Refining a nanobody against a 4-fold beta flower domain-containing protein

The nanobody covers a patch of strands and loops on a 4-fold beta flower domain-containing protein from Candidatus Competibacteraceae. Aromatic and aliphatic side chains share this surface with arginines and a glutamate.

Target sequence: MTLGGFGVAGDEQNGSACIPVFKWTGAYAGFFQSDSLYDRFGRYLGWREADGRVWKHDGSLLGRVMAEHYLARDQRALPERRTPQVPPVPASPPLPSPPRPHPIPWMGCRDPLEDLLRMPALGELIGRWHSPSESLTFSEAGDFQWAAADATGMASGRWELRGQELWLHWEGVEEPERRYWIIEFTGDSLLLRWLREAGRSLPFRLQREHLPSPLPPDVADESQTA

Starting nanobody: DVQLVESGGGLVQPGGSLRLSCVASGFTISDSYTGWVRQAPGKGLEWVSYISNEGFTDYADSVEGRFAISRDNAKNTLYLQMNRLKPEDTAVYYCAKEYGNPDLNPYGDKFIAGQGTQVTVSS

A model of the two together, with the target as the first chain:
Amino acid sequence: MTLGGFGVAGDEQNGSACIPVFKWTGAYAGFFQSDSLYDRFGRYLGWREADGRVWKHDGSLLGRVMAEHYLARDQRALPERRTPQVPPVPASPPLPSPPRPHPIPWMGCRDPLEDLLRMPALGELIGRWHSPSESLTFSEAGDFQWAAADATGMASGRWELRGQELWLHWEGVEEPERRYWIIEFTGDSLLLRWLREAGRSLPFRLQREHLPSPLPPDVADESQTA
Amino acid sequence: DVQLVESGGGLVQPGGSLRLSCVASGFTISDSYTGWVRQAPGKGLEWVSYISNEGFTDYADSVEGRFAISRDNAKNTLYLQMNRLKPEDTAVYYCAKEYGNPDLNPYGDKFIAGQGTQVTVSS
């Protein structure tokens, strides 16, 4: 008889079972581990309650679990909030699950993961993106430029968008190719994670730079044009 | 000016715990990659842990599972909780701010650090 209180009581064994979660397109989107929802890269998104409702980490409603592997957001549900949760220790993601056939849509509902985990089209990446430490500018011609925010360095290379991966080919380095998962894209915000073959990486966020419209030279009004 | 002031080091027995603190000024820690590096006697600098501006964390293999980095953005303060300390953890620990993003560009790191705090793990 194995001792019931040994490494079982209060401990997770074998990393806990993961339940894959899919968009209504059938694409793999992430997983539940216990009652915690993670994206496909192990970033905490939120949690589910016993009644099947799922909440984003910020306490807003994401939706309800449907057919074990999908979420559905009732478009008529009244807003309700929960106390934001301190994110748990990041999960090691399982291997991605293969796509599934489309489910029959749930009437009156939307797929909340489609909104949350939107992916960019090629043209939507073109332009200037920045963080407090750097900027990254993608051109339609397939070039990119990187610059340090403090103007101490500049670099360049080639870029490609391959599905959920952004590929950067840096000039003048021994290992020029870096591949990034696109964890989140909202049109103006891009969350990326370097796919290292060995070791770990951290996600980082870039924001789209929106240049204010210049004031027309022949207009006396000083009001904003944005 | 950017300034980092470490505290919380000391002498501890193997298996013991310490919590290091780092008060930052001149920048907002939630806008930067910040973390901890250490220098053992006779050795070079070794990164220990860092936290991204988004709050994601990473650790050197030698401390994974024993150390926990965290921050209090309201106090602009970074912490390192060190548990199950070993003699090999003996070092000066520095709080560090990156000027770049090591997860994006391959051209190497620039960072600044504080004065350091000594951690000695000895019987």
């Amino acid at each position: 008889m194995t001792l019931g209180g040994f490494g079982v009581a209060g401990d997770e064994q074998n990393g806990s079972a993961c339940i894959p979660v899919f968009k209504w397109t059938g694409a793999y989107a992430g997983f539940f581990q216990s009652d915690s929802l993670y994206d496909r890269f192990g970033r905490y998104l939120g949690w589910r309650e016993a009644d099947g409702r799922v909440w984003k980490h910020d306490g807003s409603l994401l939706g309800r679990v449907m057919a074990e592997h999908y979420l559905a957001r009732d478009q008529r549900a009244l807003p309700e909030r929960r106390t934001p949760q301190v994110p748990p220790v990041p999960a090691s993601p399982p291997l991605p699950s293969p796509p599934r056939p489309h489910p029959i849509p749930w009437m009156g509902c939307r797929d909340p993961l489609e909104d949350l985990l939107r992916m960019p089209a090629l043209g939507e990446l073109i332009g200037r993106w920045h963080s407090p430490s750097e900027s990254l500018t993608f051109s339609e011609a397939g070039d990119f430029q990187w610059a340090a925010a403090d103007a101490t360095g500049m670099a360049s290379g080639r870029w490609e968008l391959r599905g959920q991966e952004l590929w950067l080919h840096w000039e003048g380095v021994e290992e020029p190719e870096r591949r990034y998962w696109i964890i989140e894209f909202t049109g103006d915000s891009l969350l990326l994670r370097w796919l290292r073959e060995a070791g770990r990486s951290l996600p980082f966020r870039l924001q789209r730079e929106h240049l204010p419209s210049p004031l027309p030279p022949d207009v006396a009004d000083e009001s904003q044009t944005a | 000016d950017v300034q980092l002031v470490e505290s919380g080091g000391g002498l501890v027995q193997p298996g013991g715990s310490l919590r290091l603190s780092c008060v930052a000024s001149g920048f907002t820690i939630s806008d930067s990659y910040t973390g901890w590096v250490r220098q053992a006697p006779g050795k070079g600098l070794e990164w220990v842990s860092y936290i991204s501006n988004e709050g994601f964390t990473d650790y050197a293999d030698s401390v994974e599972g024993r150390f926990a980095i965290s921050r209090d953005n309201a106090k602009n303060t970074l912490y390192l909780q060190m548990n199950r300390l070993k003699p090999e953890d003996t070092a000066v620990y520095y709080c560090a701010k990156e000027y770049g993003n090591p997860d994006l560009n391959p051209y190497g790191d620039k960072f600044i650090a504080g004065q350091g705090t000594q951690v000695t793990v000895s019987s």

The target's strands supply E134, L136, W146, W170, R178, Y180, F204 and R205, and its loops add P132, V173 and the stretch from R200 to P203. Numbering is sequential along each chain and follows no antibody scheme. Every structure and every effect on binding here is a computational prediction, not a measurement.

Each mutant is made from the best design so far and compared with it. Replacements are always in the binder, and their contact partners are in the target.

1. L104→Y and P106→D alter the binder's CDR3 loop. L104 rests against target E134, L136, W170 and F204, and P106 against W170, V173 and R178. At a quick look, the pair seems to hurt predicted binding badly. No reliable pose emerges. Tyrosine may fit the leucine's site poorly, and aspartate brings charge to a partly hydrophobic surface.

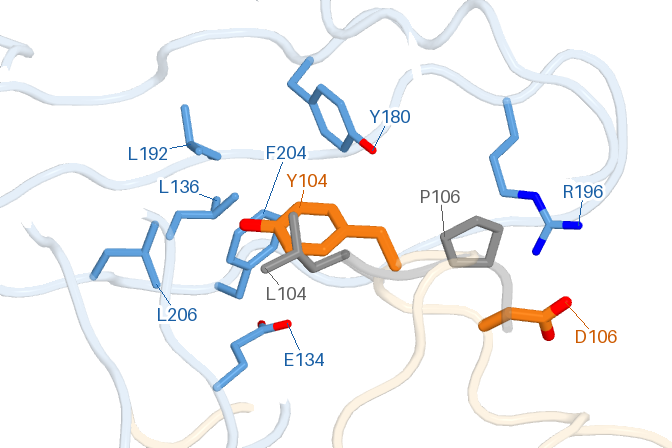
L104→Y and P106→D near target E134, L136 and F204, with old side chains gray, new ones orange and target residues blue. The close-ups each come from a single predicted structure, whose polar contacts are dashed; some don't hold up in repeat predictions, and the text doesn't count them.

2. L104→S and N105→Q change the same leucine and its neighbour, which touches target W146 and W170. Predicted binding goes down. S104 hydrogen-bonds to E134 and keeps F204 but loses L136 and W170, while Q105 keeps W146 and makes a backbone hydrogen bond to R178. The new polar bonds probably do not repay the lost hydrophobic contact.

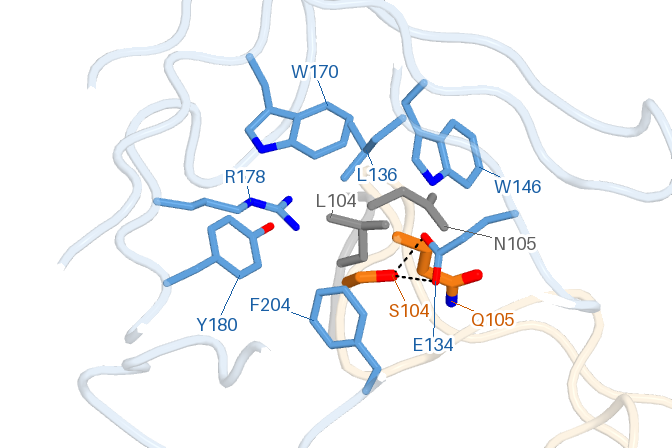
L104→S and N105→Q with target E134, L136, W146, W170 and F204.

3. Y33→M and Y99→W replace tyrosines at the rim, the first grazing target P203 and F204, the second S133 and D150. The modelled interface is likely far worse than that of the best design so far. The binder cannot be placed with confidence, and such faint original contacts do not explain the loss.

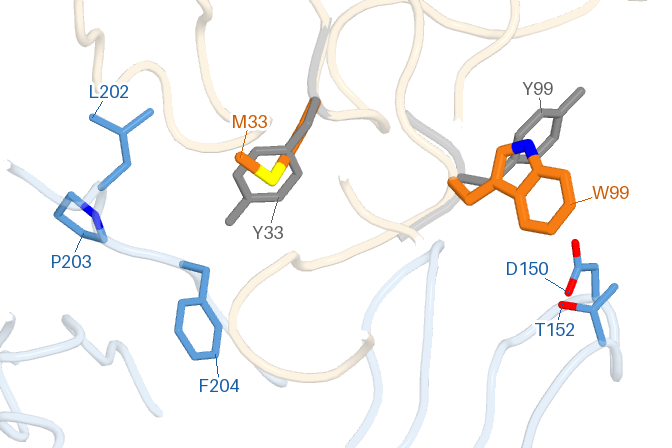
Y33→M and Y99→W laid onto the earlier pose, near target D150, P203 and F204.

4. P102→M and P106→W remove both CDR3 prolines. The backbone of P102 hydrogen-bonds to target R178, and P106 lies against W170, V173 and R178. When these replacements are introduced, predicted binding is greatly weakened. The pose becomes uncertain, perhaps because the rigid proline rings help hold the loop in shape.

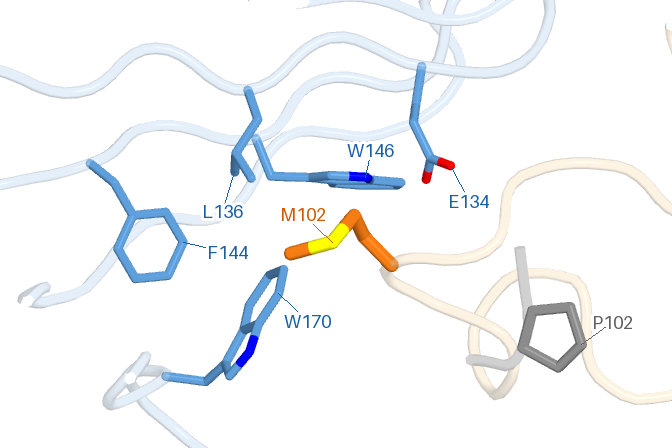
P102→M laid onto the earlier pose, near target E134, W146 and W170.

5. E54→R and D103→T remove acidic side chains. E54 forms a salt bridge with target R205, while D103 lies along S201, L202 and F204 and hydrogen-bonds to Y180 and the L202 backbone. In this mutant, the interaction is expected to be strongly disfavoured. No dependable pose results. Arginine may repel R205, and threonine may not reproduce the aspartate's bonding.

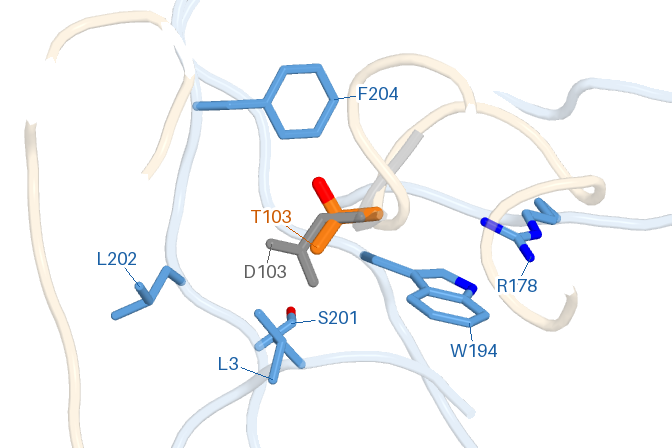
D103→T with target S201, L202 and F204.

6. D31→L and S52→W put larger, more hydrophobic residues where D31 touches target P132 and S52 touches L202. For predicted binding, the pair is harmful. The new contacts cannot be trusted, but tryptophan may be too bulky for the serine's place.

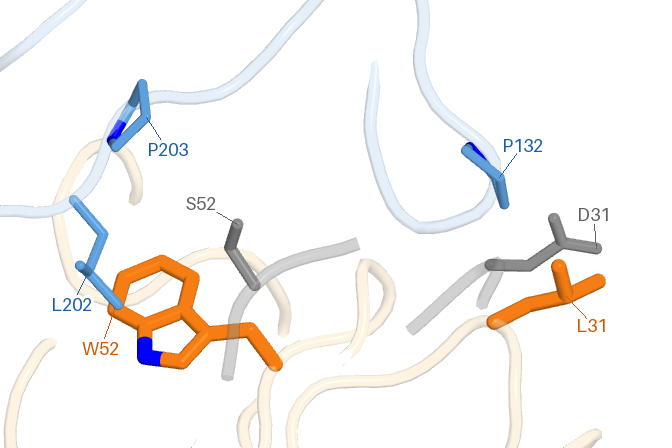
D31→L and S52→W with target P132, L202 and P203.

7. D58→H and F111→I come next. D58 touches target R200 and L202 and forms a salt bridge with the arginine, whereas F111 has no lasting target contact. The pair seems to help predicted binding, and both replacements are carried forward. H58 keeps both neighbours without the salt bridge, I111 stays off the target, and binder L104 loses a backbone hydrogen bond to target R178. These contacts do not account for the gain.

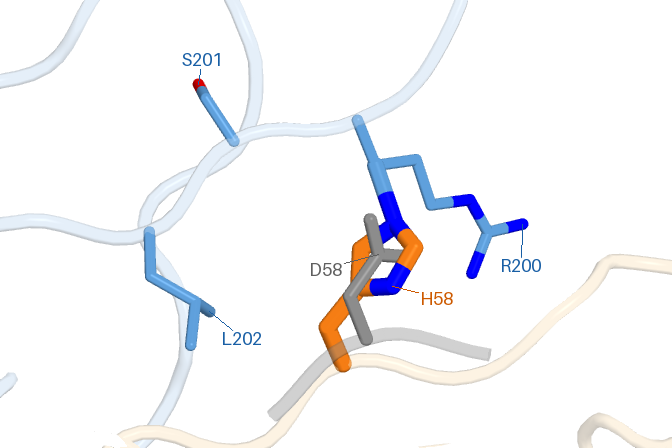
D58→H with target R200, S201 and L202.

8. N101→G and N105→L remove the CDR3 asparagines. N101 hydrogen-bonds to target E134 and touches F204, and N105 leans on W146. Computed binding drops sharply. There is no convincing pose. Glycine cannot supply the side-chain hydrogen bond and may loosen the loop, though the leucine could also contribute.

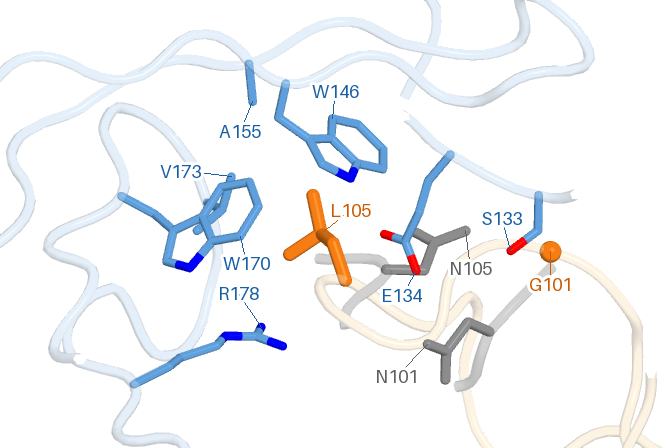
N101→G and N105→L with target E134, W146 and W170.

9. Y33→W and Y107→L exchange tyrosines again. Y33 just brushes target F204, while Y107 now covers W146, M154 and A155 and hydrogen-bonds to the M154 backbone. The modelled interface is likely better, and this mutant becomes the best design so far. W33 still only brushes F204, and L107 sits against W146 and G153. Leucine may fit more easily beside W146, or tryptophan may support the binder's own loops.

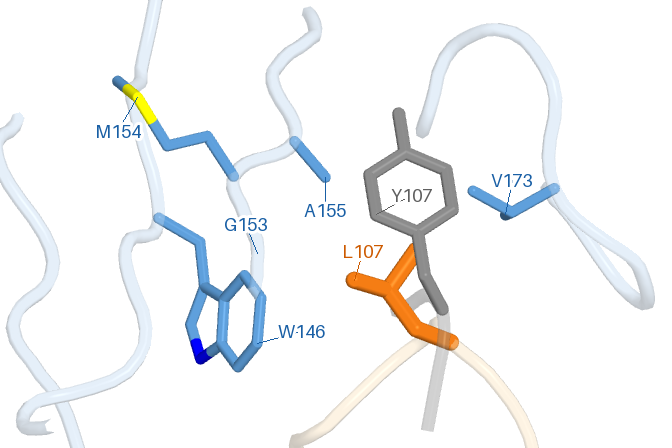
Y107→L with target W146, G153, M154 and A155.

10. Y59→Q and N101→H pair a position lacking stable target contact with the asparagine that bonds to target E134 and touches F204. When they enter the best design so far, predicted binding is much weaker. The pose is unreliable. Histidine can form hydrogen bonds, but its ring may not match the geometry of the smaller amide.

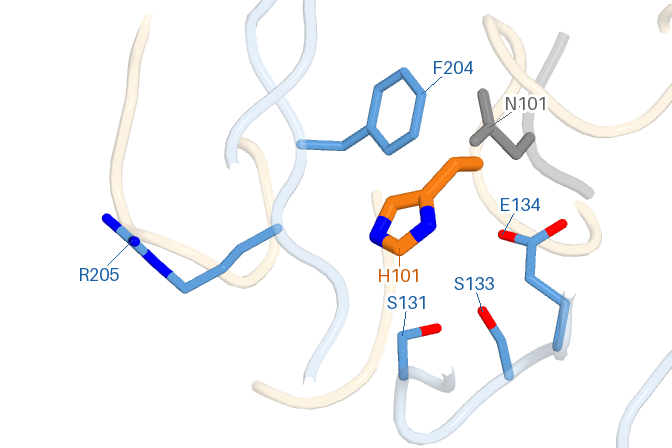
N101→H with target S133, E134 and F204.

11. F56→V and P106→W shrink one hydrophobic side chain and enlarge another. F56 covers target L202 and P203, and P106 now meets W146, W170 and V173. With this pair, the interaction is predicted to be heavily disfavoured. No clear placement is found. Valine probably lacks the phenylalanine's reach, and tryptophan may crowd the proline's site, as it may in mutant 4.

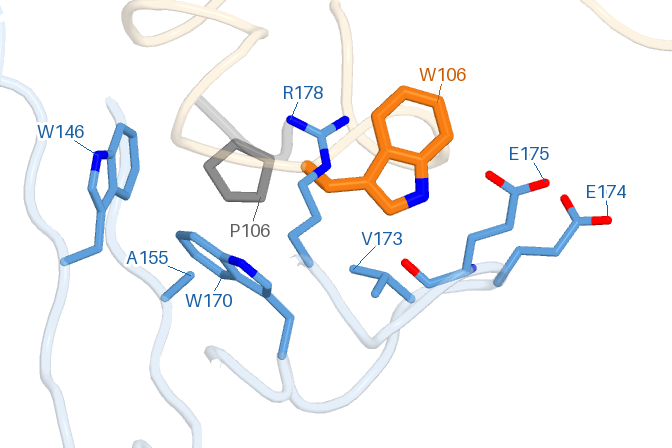
P106→W with target W146, W170 and V173.

12. D103→Y and L104→T change the middle of CDR3. D103 bonds to target Y180 and L202, and L104 nestles among E134, L136, W146, W170 and F204. For computed binding, the pair is very harmful. The binder has no settled pose. Tyrosine may disrupt the aspartate's bonding, and threonine is probably too short and polar to stand in for leucine.

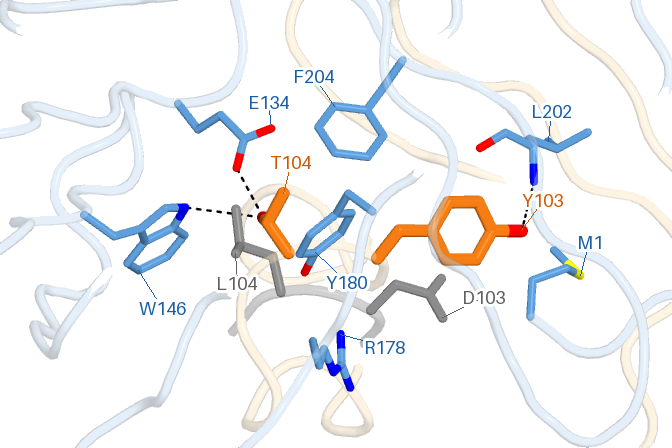
D103→Y and L104→T with target E134, W146, Y180, L202 and F204.

13. N101→Q and D103→L lengthen the amide that bonds to target E134 and remove the carboxylate that bonds to the L202 backbone. Together they seem to hurt predicted binding severely. No trustworthy pose is obtained. Glutamine keeps the amide chemistry, but its extra carbon may put that group out of position.

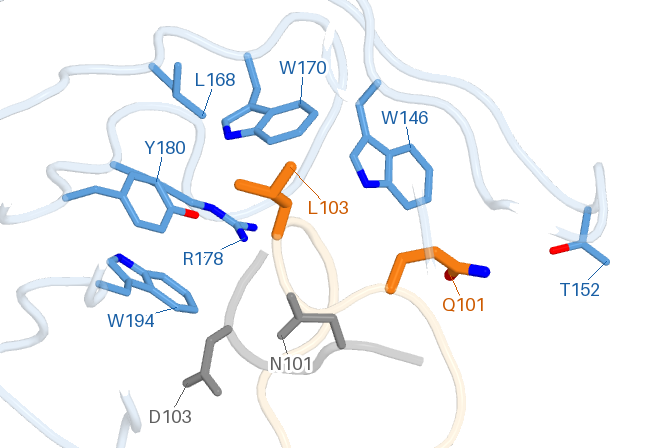
N101→Q and D103→L laid onto the earlier pose, near target W170, R178 and Y180.

14. D103→L returns, now with L107→Y. D103 bonds to target Y180 and L202, and L107 touches W146 and G153. Predicted binding goes down. L103 keeps its backbone bond to Y180 and reaches W194 and R200, but loses the L202 hydrogen bond. Y107 regains its bond to M154, while binder Y50 loses one to target R200. The missing carboxylate, the restored tyrosine or both may be responsible.

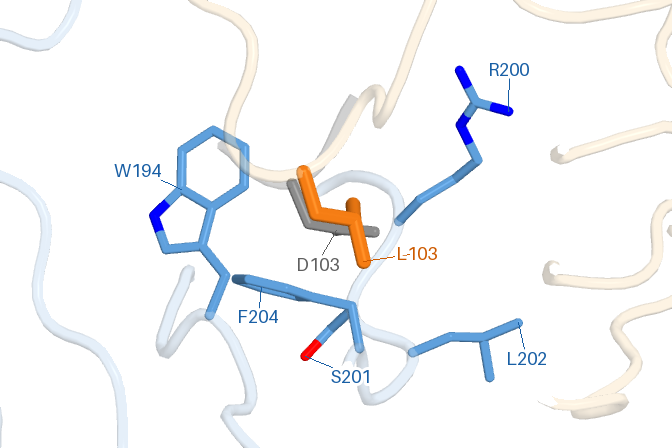
D103→L with target W194, R200, L202 and F204.

15. I29→L and Y50→E change a residue without persistent target contact and a tyrosine that touches target L202 and hydrogen-bonds to R200. The computed interface is likely better than that of the best design so far, and both replacements are kept. L29 remains off the target. E50 forms a salt bridge with R200, and binder D103 gains one too, so charge pairing around this arginine plausibly explains the improvement.

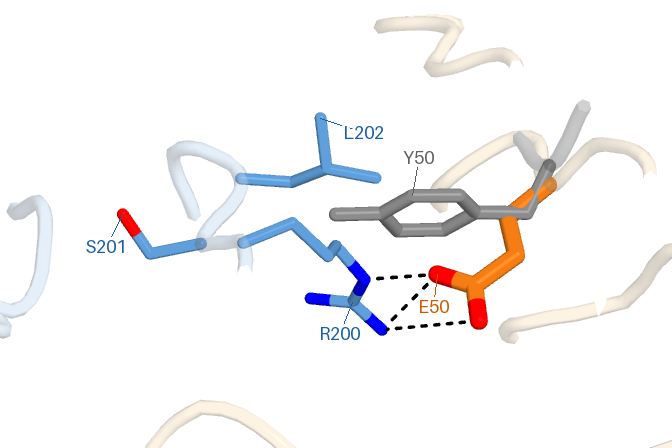
Y50→E with target R200, S201 and L202.

16. D31→W and G55→L add bulk where D31 touches target P132 and G55 makes no regular contact. When they are introduced, predicted binding is greatly weakened. W31 still touches P132 and L55 gains no partner, but binder D103 loses its salt bridge to target R200. The cause may be indirect, since glycine permits backbone turns that leucine resists.

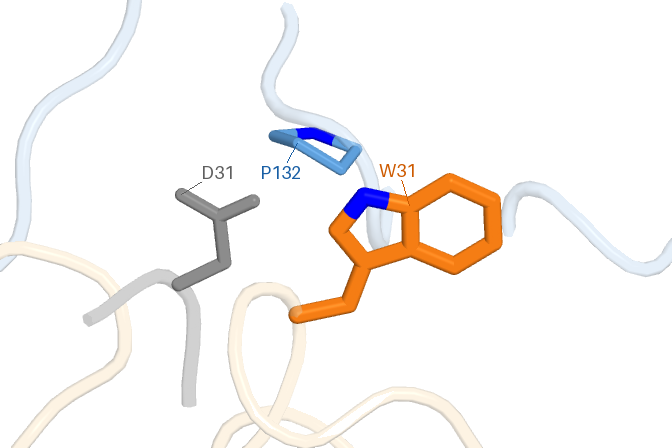
D31→W with target P132.

The best design overall is mutant 15, which carries I29→L, Y33→W, Y50→E, D58→H, Y107→L and F111→I. Its interface is modelled with confidence, and its predicted binding is far better than that of the starting nanobody.

Final nanobody: DVQLVESGGGLVQPGGSLRLSCVASGFTLSDSWTGWVRQAPGKGLEWVSEISNEGFTHYADSVEGRFAISRDNAKNTLYLQMNRLKPEDTAVYYCAKEYGNPDLNPLGDKIIAGQGTQVTVSS

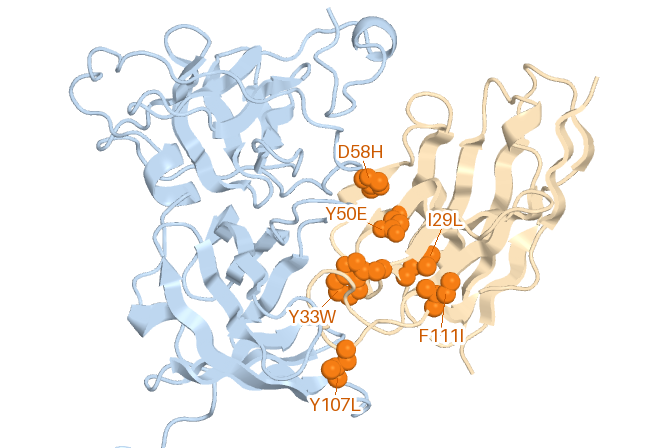
The whole final complex, with the target pale blue, the binder pale orange and side chains that differ from the start as orange spheres.

Because the replacements come in pairs, each position's preference is an inference. The predictions favour a CDR3 that lays compact hydrophobic side chains on the target: L104 against L136, W146 and F204, P106 against W146, W170 and V173, and L107 against W146. Beside these they favour short polar residues, with binder N101 bonding to target E134, and binder D103 to target Y180 and L202.

They also favour acids facing the target's arginines. Binder E50, E98 and D103 pair with R200, and E54 with R205, although the salt bridge from binder position 58 appears dispensable. Nearby, the best design keeps a small S52 against target L202 and an aromatic F56 against target P90 and P203.

The mutants with poorer predicted binding suggest what to avoid in the binder: replacing N101, D103 or the CDR3 prolines, putting polar or aromatic residues at 104, reversing the charge at 54, shrinking F56, and adding bulk at 31, 52 or 55.